# Mutating a helical minibinder against a gamma-glutamylcyclotransferase

The starting design is a 64-residue helical minibinder that lies against the strands of its target, a gamma-glutamylcyclotransferase from Nitrospirota.

Target sequence: MIYFAYGSNMDDEQMQARCPGHRVIGIGRLPNYALVFTRWSRSWNSGTADLLPEQGKEICGVLYDLTLDDLKRMDKFADYPNSYVRQDVMVEVGGETLPALTYVAIRQGVFLPSKAYLGKMIQGAEKNKIQEHYLGFLKSIRTHD

Starting binder: MLKLSDEQLEALIRSVQAAGNLSDYLKEAYAAAYEEVKDLEEPVDLSAFMRSVKAKAIEFKKRQ

Computed backbone of the complex, before any changes:
């Protein structure tokens, strides 16, 4: 199953711990969506990543190949279907557009991420060599702490 | 220059078949393109695979 990660699962260390059978396909771009933080996680002490349709915006992330066991693990970590739900998206990668699965929040409101949560996103973006303008955008996000 | 292993290509086909946002003729195009390369022992170039999908999608759309 092709999975698009745009939150803390962009971090390779976390992704290896959660989904040991995963493989990286490449950098993905999801056009006409904005990155938002609409759900609070007590375990992260943080707003957690979500996506919202918005013309002219984009989200960058990592495309993974997941095993069936990894998908079951990912559902558990996302607290599917109680906290996050699955959504089919079309992701740009390597000059092509592919269908992928992602998770979108059951929204609670508007929040800020913690430094720790955003740090996972930034570390993942750096290691996967996501475009400089998107990395700069992530680094500009306010944290609550 | 992305290349897909056999396992990654199978994962893509599973995503295509499960996708609620793809038309039937496009799902058929992916399946037909996959049948042409599934027995190759080498990683598949993503751009070449997608060219095959697009060509078959045009053909299959005409049949609807």
């Amino acid at each position: 199953m092709i999975y698009f990660a745009y939150g803390s699962n962009m971090d390779d260390e976390q992704m290896q711990a959660r989904c040991p059978g995963h493989r990286v396909i490449g950098i993905g771009r999801l056009p006409n969506y904005a990155l938002v933080f609409t759900r609070w996680s007590r375990s992260w002490n943080s707003g957690t990543a979500d996506l919202l349709p918005e013309q002219g915006k984009e989200i960058c992330g990592v495309l993974y190949d997941l095993t069936l066991d990894d998908l079951k693990r990912m559902d558990k970590f996302a607290d599917y279907p109680n906290s996050y739900v699955r959504q089919d998206v079309m992701v740009e990668v390597g000059g092509e557009t592919l269908p992928a699965l992602t998770y979108v929040a059951i929204r609670q409101g508007v929040f800020l991420p913690s430094k720790a949560y955003l740090g996972k996103m930034i570390q993942g973006a750096e290691k996967n060599k996501i475009q400089e303008h998107y990395l700069g955008f992530l680094k500009s996000i306010r944290t609550h702490d | 220059m992305l290349k897909l292993s056999d396992e990654q290509l199978e994962a893509l086909i599973r995503s295509v078949q499960a996708a609620g946002n793809l038309s039937d003729y496009l799902k058929e195009a992916y399946a037909a393109a996959y049948e042409e390369v599934k027995d190759l022992e080498e990683p598949v170039d993503l751009s070449a695979f997608m060219r095959s999908v697009k060509a078959k999608a045009i053909e299959f759309k005409k049949r609807q």

The binder's first helix runs across target residues M1, I2, R23, D65, L98 and P99. The following loop reaches the target's D88 and M90, and the third helix rests on its E96 and L98.

All structures and outcomes here are computed, with each mutation judged by a model's prediction and none by experiment. Each design is built on the best so far, the baseline, and compared with it. Mutated positions always belong to the binder.

## L to R at position 22

L22, in the loop, packs on the target's M90 and P99. With arginine there, the binder is predicted to bind far worse. The model cannot place it reliably, probably because a charge suits this greasy patch poorly.

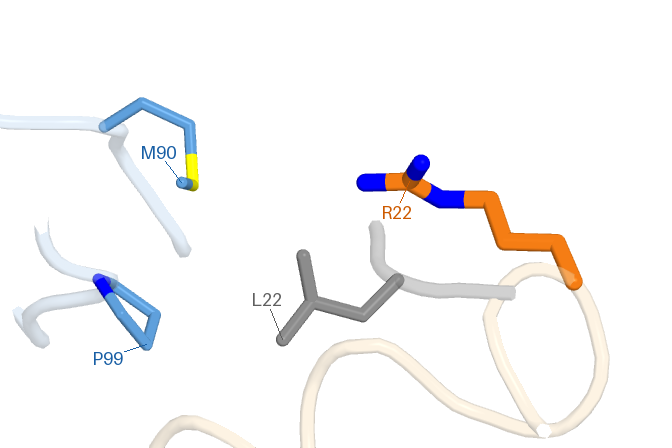
L to R at position 22, overlaid on the baseline pose near M90 and P99, with the old side chain gray, the new one orange and target residues blue. Only one of the repeated predictions is pictured each time, with dashes for its possible hydrogen bonds; some don't hold up in repeat predictions, and the text doesn't count them.

## L to H at position 46

In the third helix, L46 leans on the target's E96 and L98. Histidine makes the modelled interface deteriorate sharply, leaving no trustworthy pose. A polar ring is likely a poor substitute for leucine against L98.

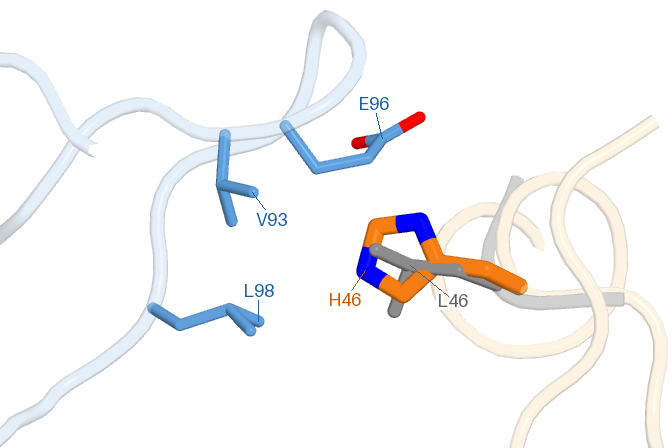
L to H at position 46, overlaid on the baseline pose near target V93, E96 and L98.

## E to D at position 7 and A to R at position 11

E7 forms a salt bridge with the target's R23, while A11 packs on its M1 and D65. Together, the mutations have a negative predicted effect.

D7 keeps the bridge. R11 pairs with target D65, touches L66 and hydrogen-bonds to the G21 backbone, but it also brings positive charge close to R23. That repulsion, or the binder's L12 slipping off target P99, may outweigh the gains.

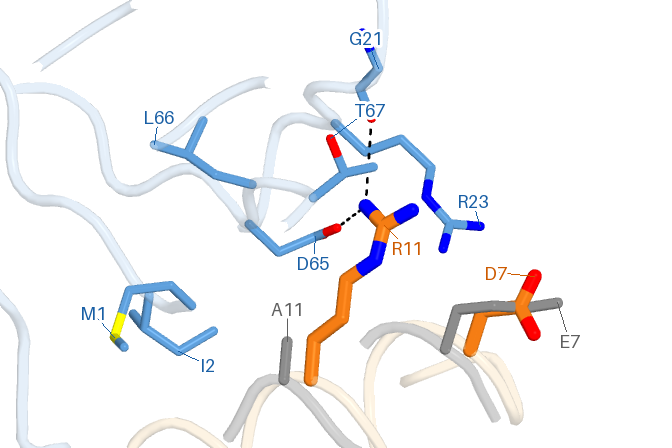
E to D at position 7 and A to R at position 11, with target M1, G21, R23, D65 and L66.

## Y to F at position 30

Y30, in the second helix, only grazes the target's T97, L98 and P99. Removing its hydroxyl leaves predicted binding essentially unchanged. F30 makes no consistent target contact, so the hydroxyl seems dispensable. The baseline keeps tyrosine.

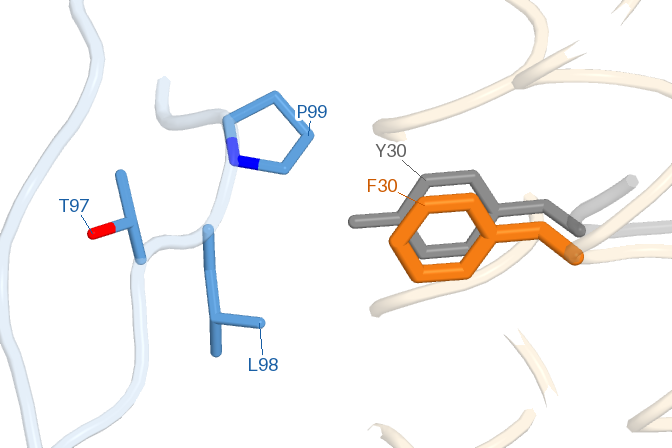
Y to F at position 30 beside target T97, L98 and P99.

## V to E at position 16

V16 sits against the target's P99. The predicted effect of glutamate is strongly negative, and no dependable pose emerges. The carboxylate would plausibly lose water against proline, with the target's acidic D88 nearby.

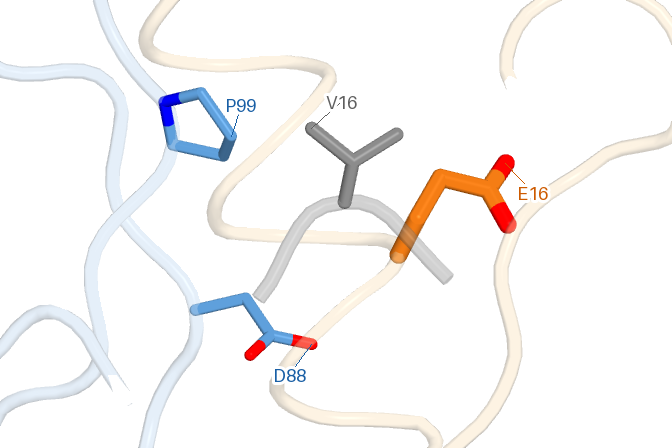
V to E at position 16, overlaid on the baseline pose near target D88 and P99.

## A to S at position 11 and S to T at position 15

A11 touches the target's M1 and D65, and S15 packs on its I2 and hydrogen-bonds to that residue's backbone. The modelled interface improves, making this design the new baseline.

S11 hydrogen-bonds to target D65 and the M1 backbone. T15 keeps the bond to I2 and, with its extra methyl group, also packs on M1, P99 and A100. The binder's N21 settles on target D88 too. Small hydroxyl side chains appear to suit this strand edge, though neither mutation can be credited alone.

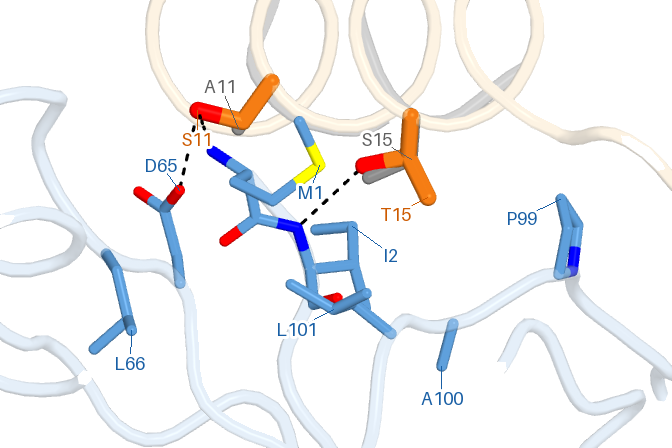
A to S at position 11 and S to T at position 15, with target M1, I2, D65, P99 and A100.

## G to P at position 20 and Y to F at position 30

The backbone of G20 hydrogen-bonds to the target's D88, while Y30 skims T97 through P99. This pair is predicted to bind worse.

P20 hardly reaches D88, and F30 only brushes P99. The binder's A19 now touches D88, but its L22 leaves M90 and P99. Phenylalanine alone was neutral on the earlier baseline, so suspicion falls on proline, which stiffens the loop and lacks a backbone NH.

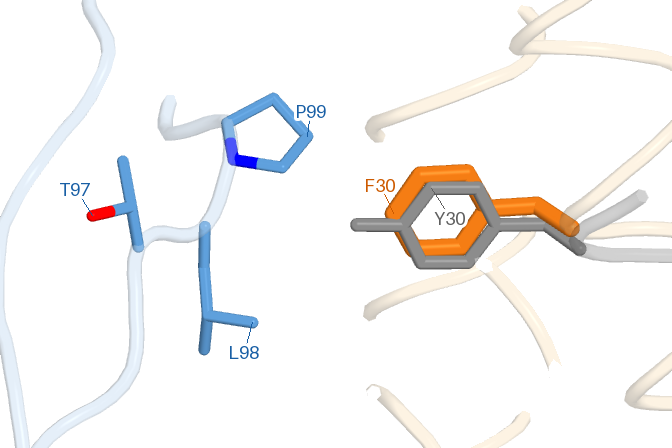
Y to F at position 30 in the double mutant, beside target T97, L98 and P99.

## L to K at position 12 and L to F at position 46

L12 nestles among the target's I2, L98 and P99, and L46 rests on E96 and L98. The modelled interface deteriorates badly, with no credible placement of the binder. Burying lysine is a likely cost, though phenylalanine may also crowd its site.

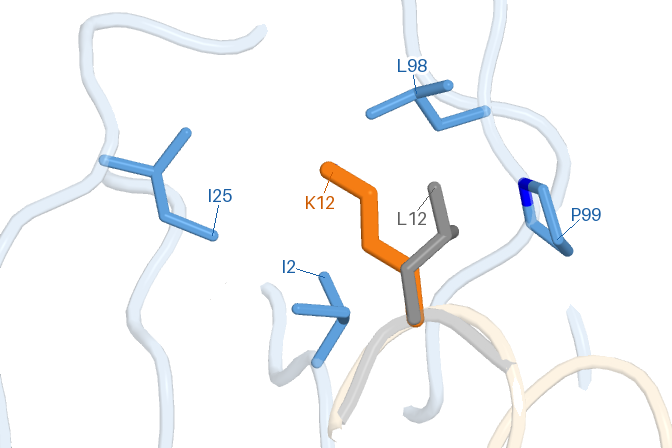
L to K at position 12, overlaid on the baseline pose near target I2, I25, L98 and P99.

## M to Y at position 50

M50 lies on the target's E96 and L98, one helical turn beyond position 46. With tyrosine, predicted binding is much worse and the pose becomes uncertain. A rigid ring may not fit where flexible methionine does.

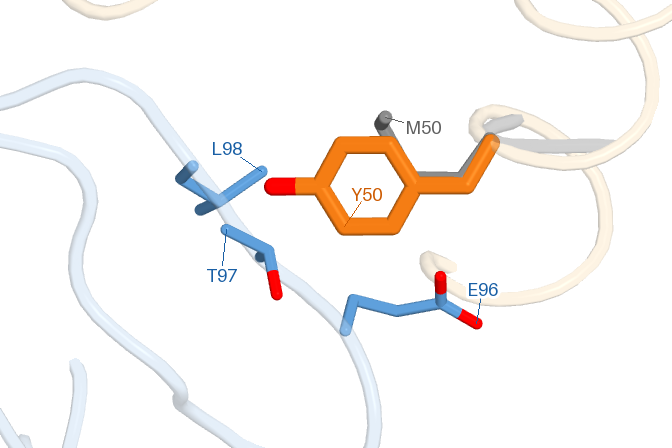
M to Y at position 50, overlaid on the baseline pose near target E96, T97 and L98.

## L to Y at position 2 and L to F at position 46

In the current baseline, L2 packs on the target's I25 and V93, and L46 on E96 and L98. The predicted effect is heavily negative, with no convincing pose. Both designs containing F46 fare poorly, suggesting that rings fit badly there, but each carries another mutation that could be responsible.

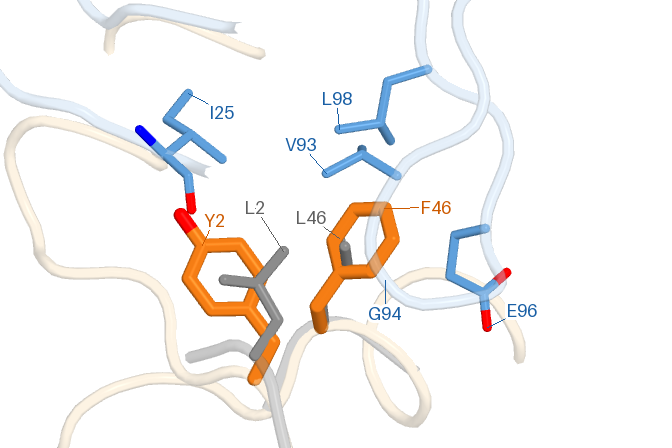
L to Y at position 2 and L to F at position 46, overlaid on the baseline pose near target I25, V93, E96 and L98.

## Y to I at position 30

Y30 still sits at the fringe of the target's T97, L98 and P99. The isoleucine design is predicted to bind far worse, and the model cannot settle on a pose. Such faint contacts do not explain this. Since phenylalanine was tolerated, the ring may support the binder's own fold.

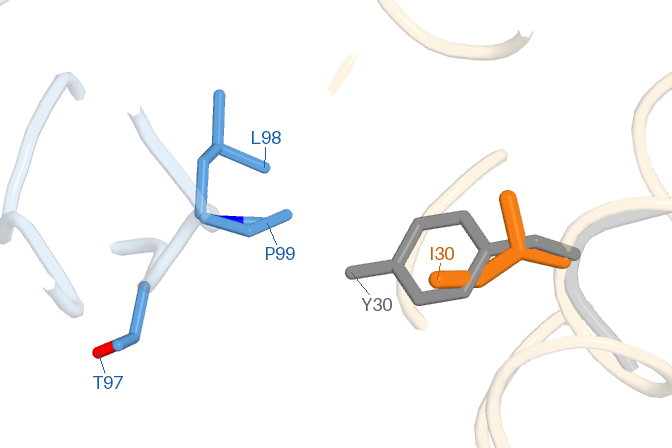
Y to I at position 30, overlaid on the baseline pose near target T97, L98 and P99.

## L to M at position 12 and L to V at position 22

L12 contacts the target's I2, L98 and P99, and L22 its M90 and P99. The modelled interface deteriorates greatly.

The binder adopts a different pose, with M12 on target M90 and P99 and V22 on I25. Both replacements are hydrophobic, so shape probably matters at one or both positions.

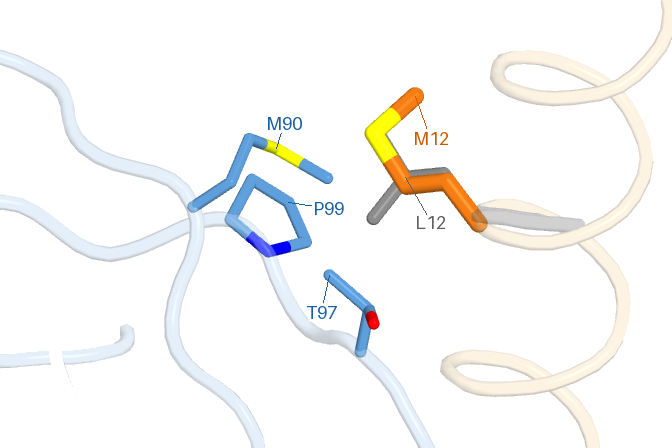
L to M at position 12 near target M90, T97 and P99, with the old binder overlaid on the new pose.

## Q to W at position 8

Q8, in the first helix, packs on the target's D65. Tryptophan has a large negative predicted effect. W8 reaches target I2 and I25 in place of D65, and the binder's S11 stops packing on M1. The big ring may be too bulky for the helix to sit well.

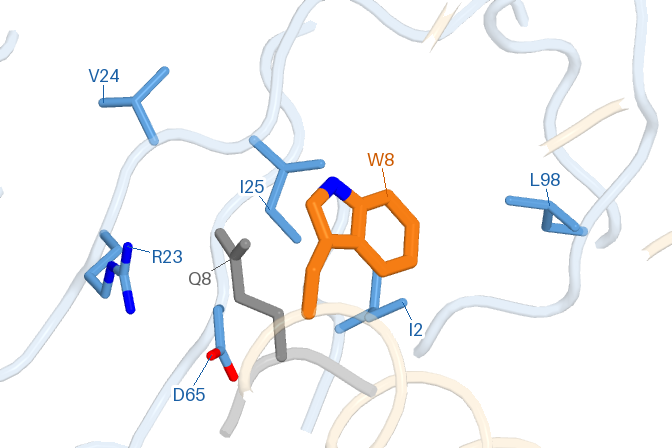
Q to W at position 8, with target I2, I25 and D65.

## Q to L at position 8

The same glutamine on target D65 now becomes leucine. This design is predicted to bind better and takes over as the baseline.

L8 keeps the D65 contact and adds target I25, probably supplying hydrophobic packing without tryptophan's bulk. The gain comes even though the binder's S11 no longer packs on M1 and its S47 loses a hydrogen bond to E96.

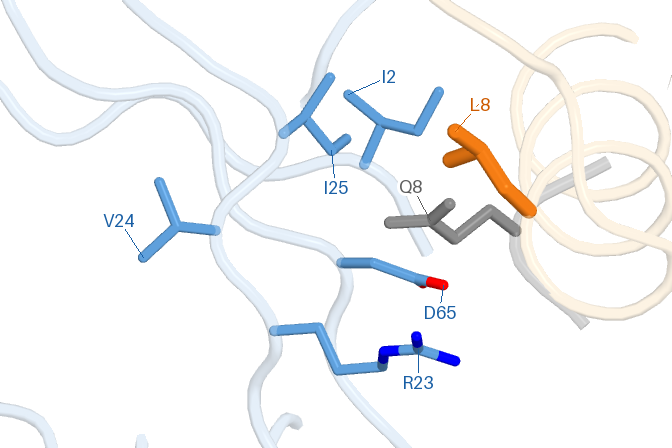
Q to L at position 8, with target I2, I25 and D65.

## N to L at position 21

The loop residue N21 rests on the target's D88. With leucine, the modelled interface holds level. L21 spreads across target D88, V89 and M90, but the wider contact brings no evident benefit, and asparagine stays.

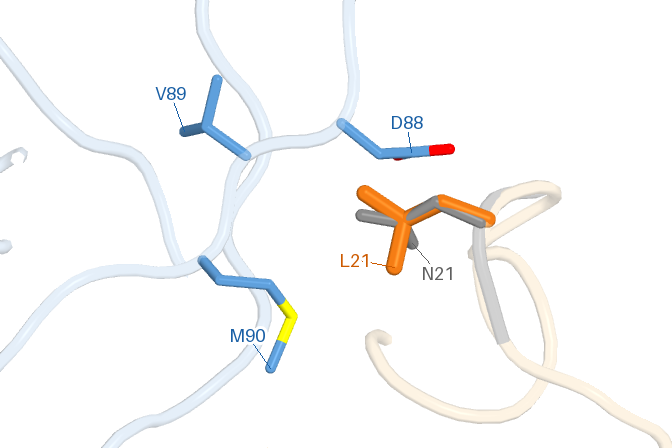
N to L at position 21, with target D88, V89 and M90.

## S to T at position 5

S5, just before the first helix, scarcely meets the target's R23. The predicted effect of threonine is neutral. T5 has no lasting target contact, as expected of a peripheral position, and the baseline stands.

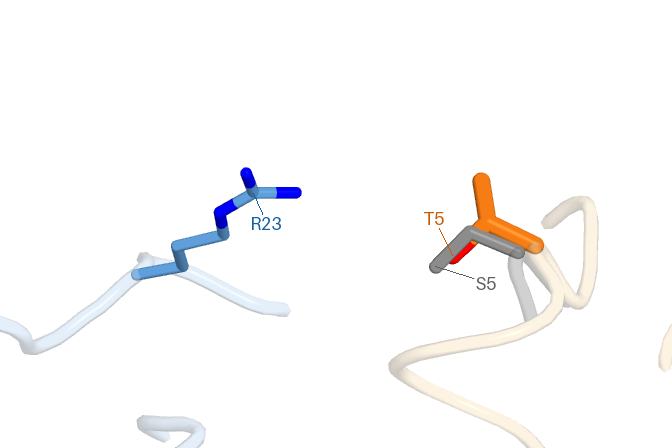
S to T at position 5 near target R23.

## T to R at position 15

T15 packs on the target's M1, I2, P99 and A100 and hydrogen-bonds to the I2 backbone. The arginine design is predicted to bind much worse.

R15 gains a salt bridge to target D88, and the binder's E7 and S47 regain their links to R23 and E96. However, R15 loses both its packing and its hydrogen bond with I2, and the binder's M50 comes off L98. The new polar contacts apparently cannot replace that close fit.

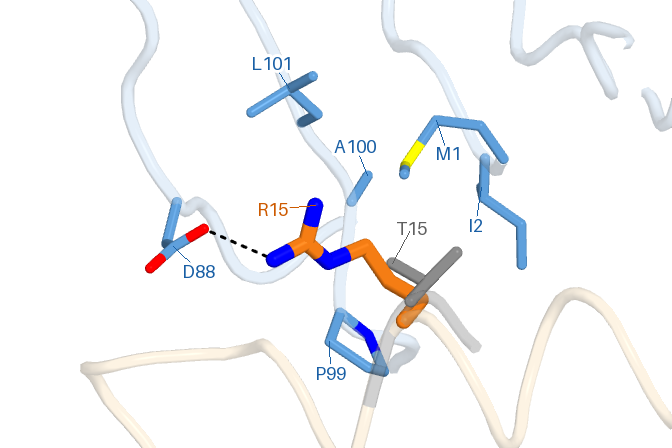
T to R at position 15, with target M1, I2, D88, P99 and A100.

## What this target wants

The best design carries Q to L at position 8, A to S at position 11 and S to T at position 15. It is predicted to bind better than the start, with a confidently modelled interface.

Final binder: MLKLSDELLESLIRTVQAAGNLSDYLKEAYAAAYEEVKDLEEPVDLSAFMRSVKAKAIEFKKRQ

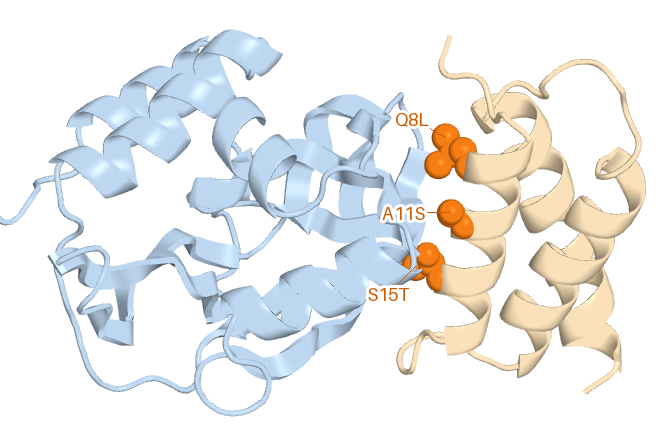
The final complex, target pale blue and binder pale orange, with side chains that differ from the start as orange spheres.

The predictions favor medium-sized hydrophobic side chains over the target's strands: binder L8 on I25, L12 on I2, L98 and P99, V16 on P99, L22 on M90 and P99, and L46 and M50 on L98 and E96.

Around that core, they favor small hydroxyl side chains, with binder S11 bonding to target D65 and T15 to the I2 backbone. The binder's G20 offers its backbone to D88, and its K54 pairs with E96, though that lysine was never varied. Position 30 appears to need an aromatic ring, while positions 5 and 21 tolerate the swaps tried.

The predictions argue against charges at positions 15, 16 and 22, and rings at 8, 46 and 50. With less certainty, since these came in paired mutations, they also disfavor arginine at 11, lysine at 12 and proline at 20.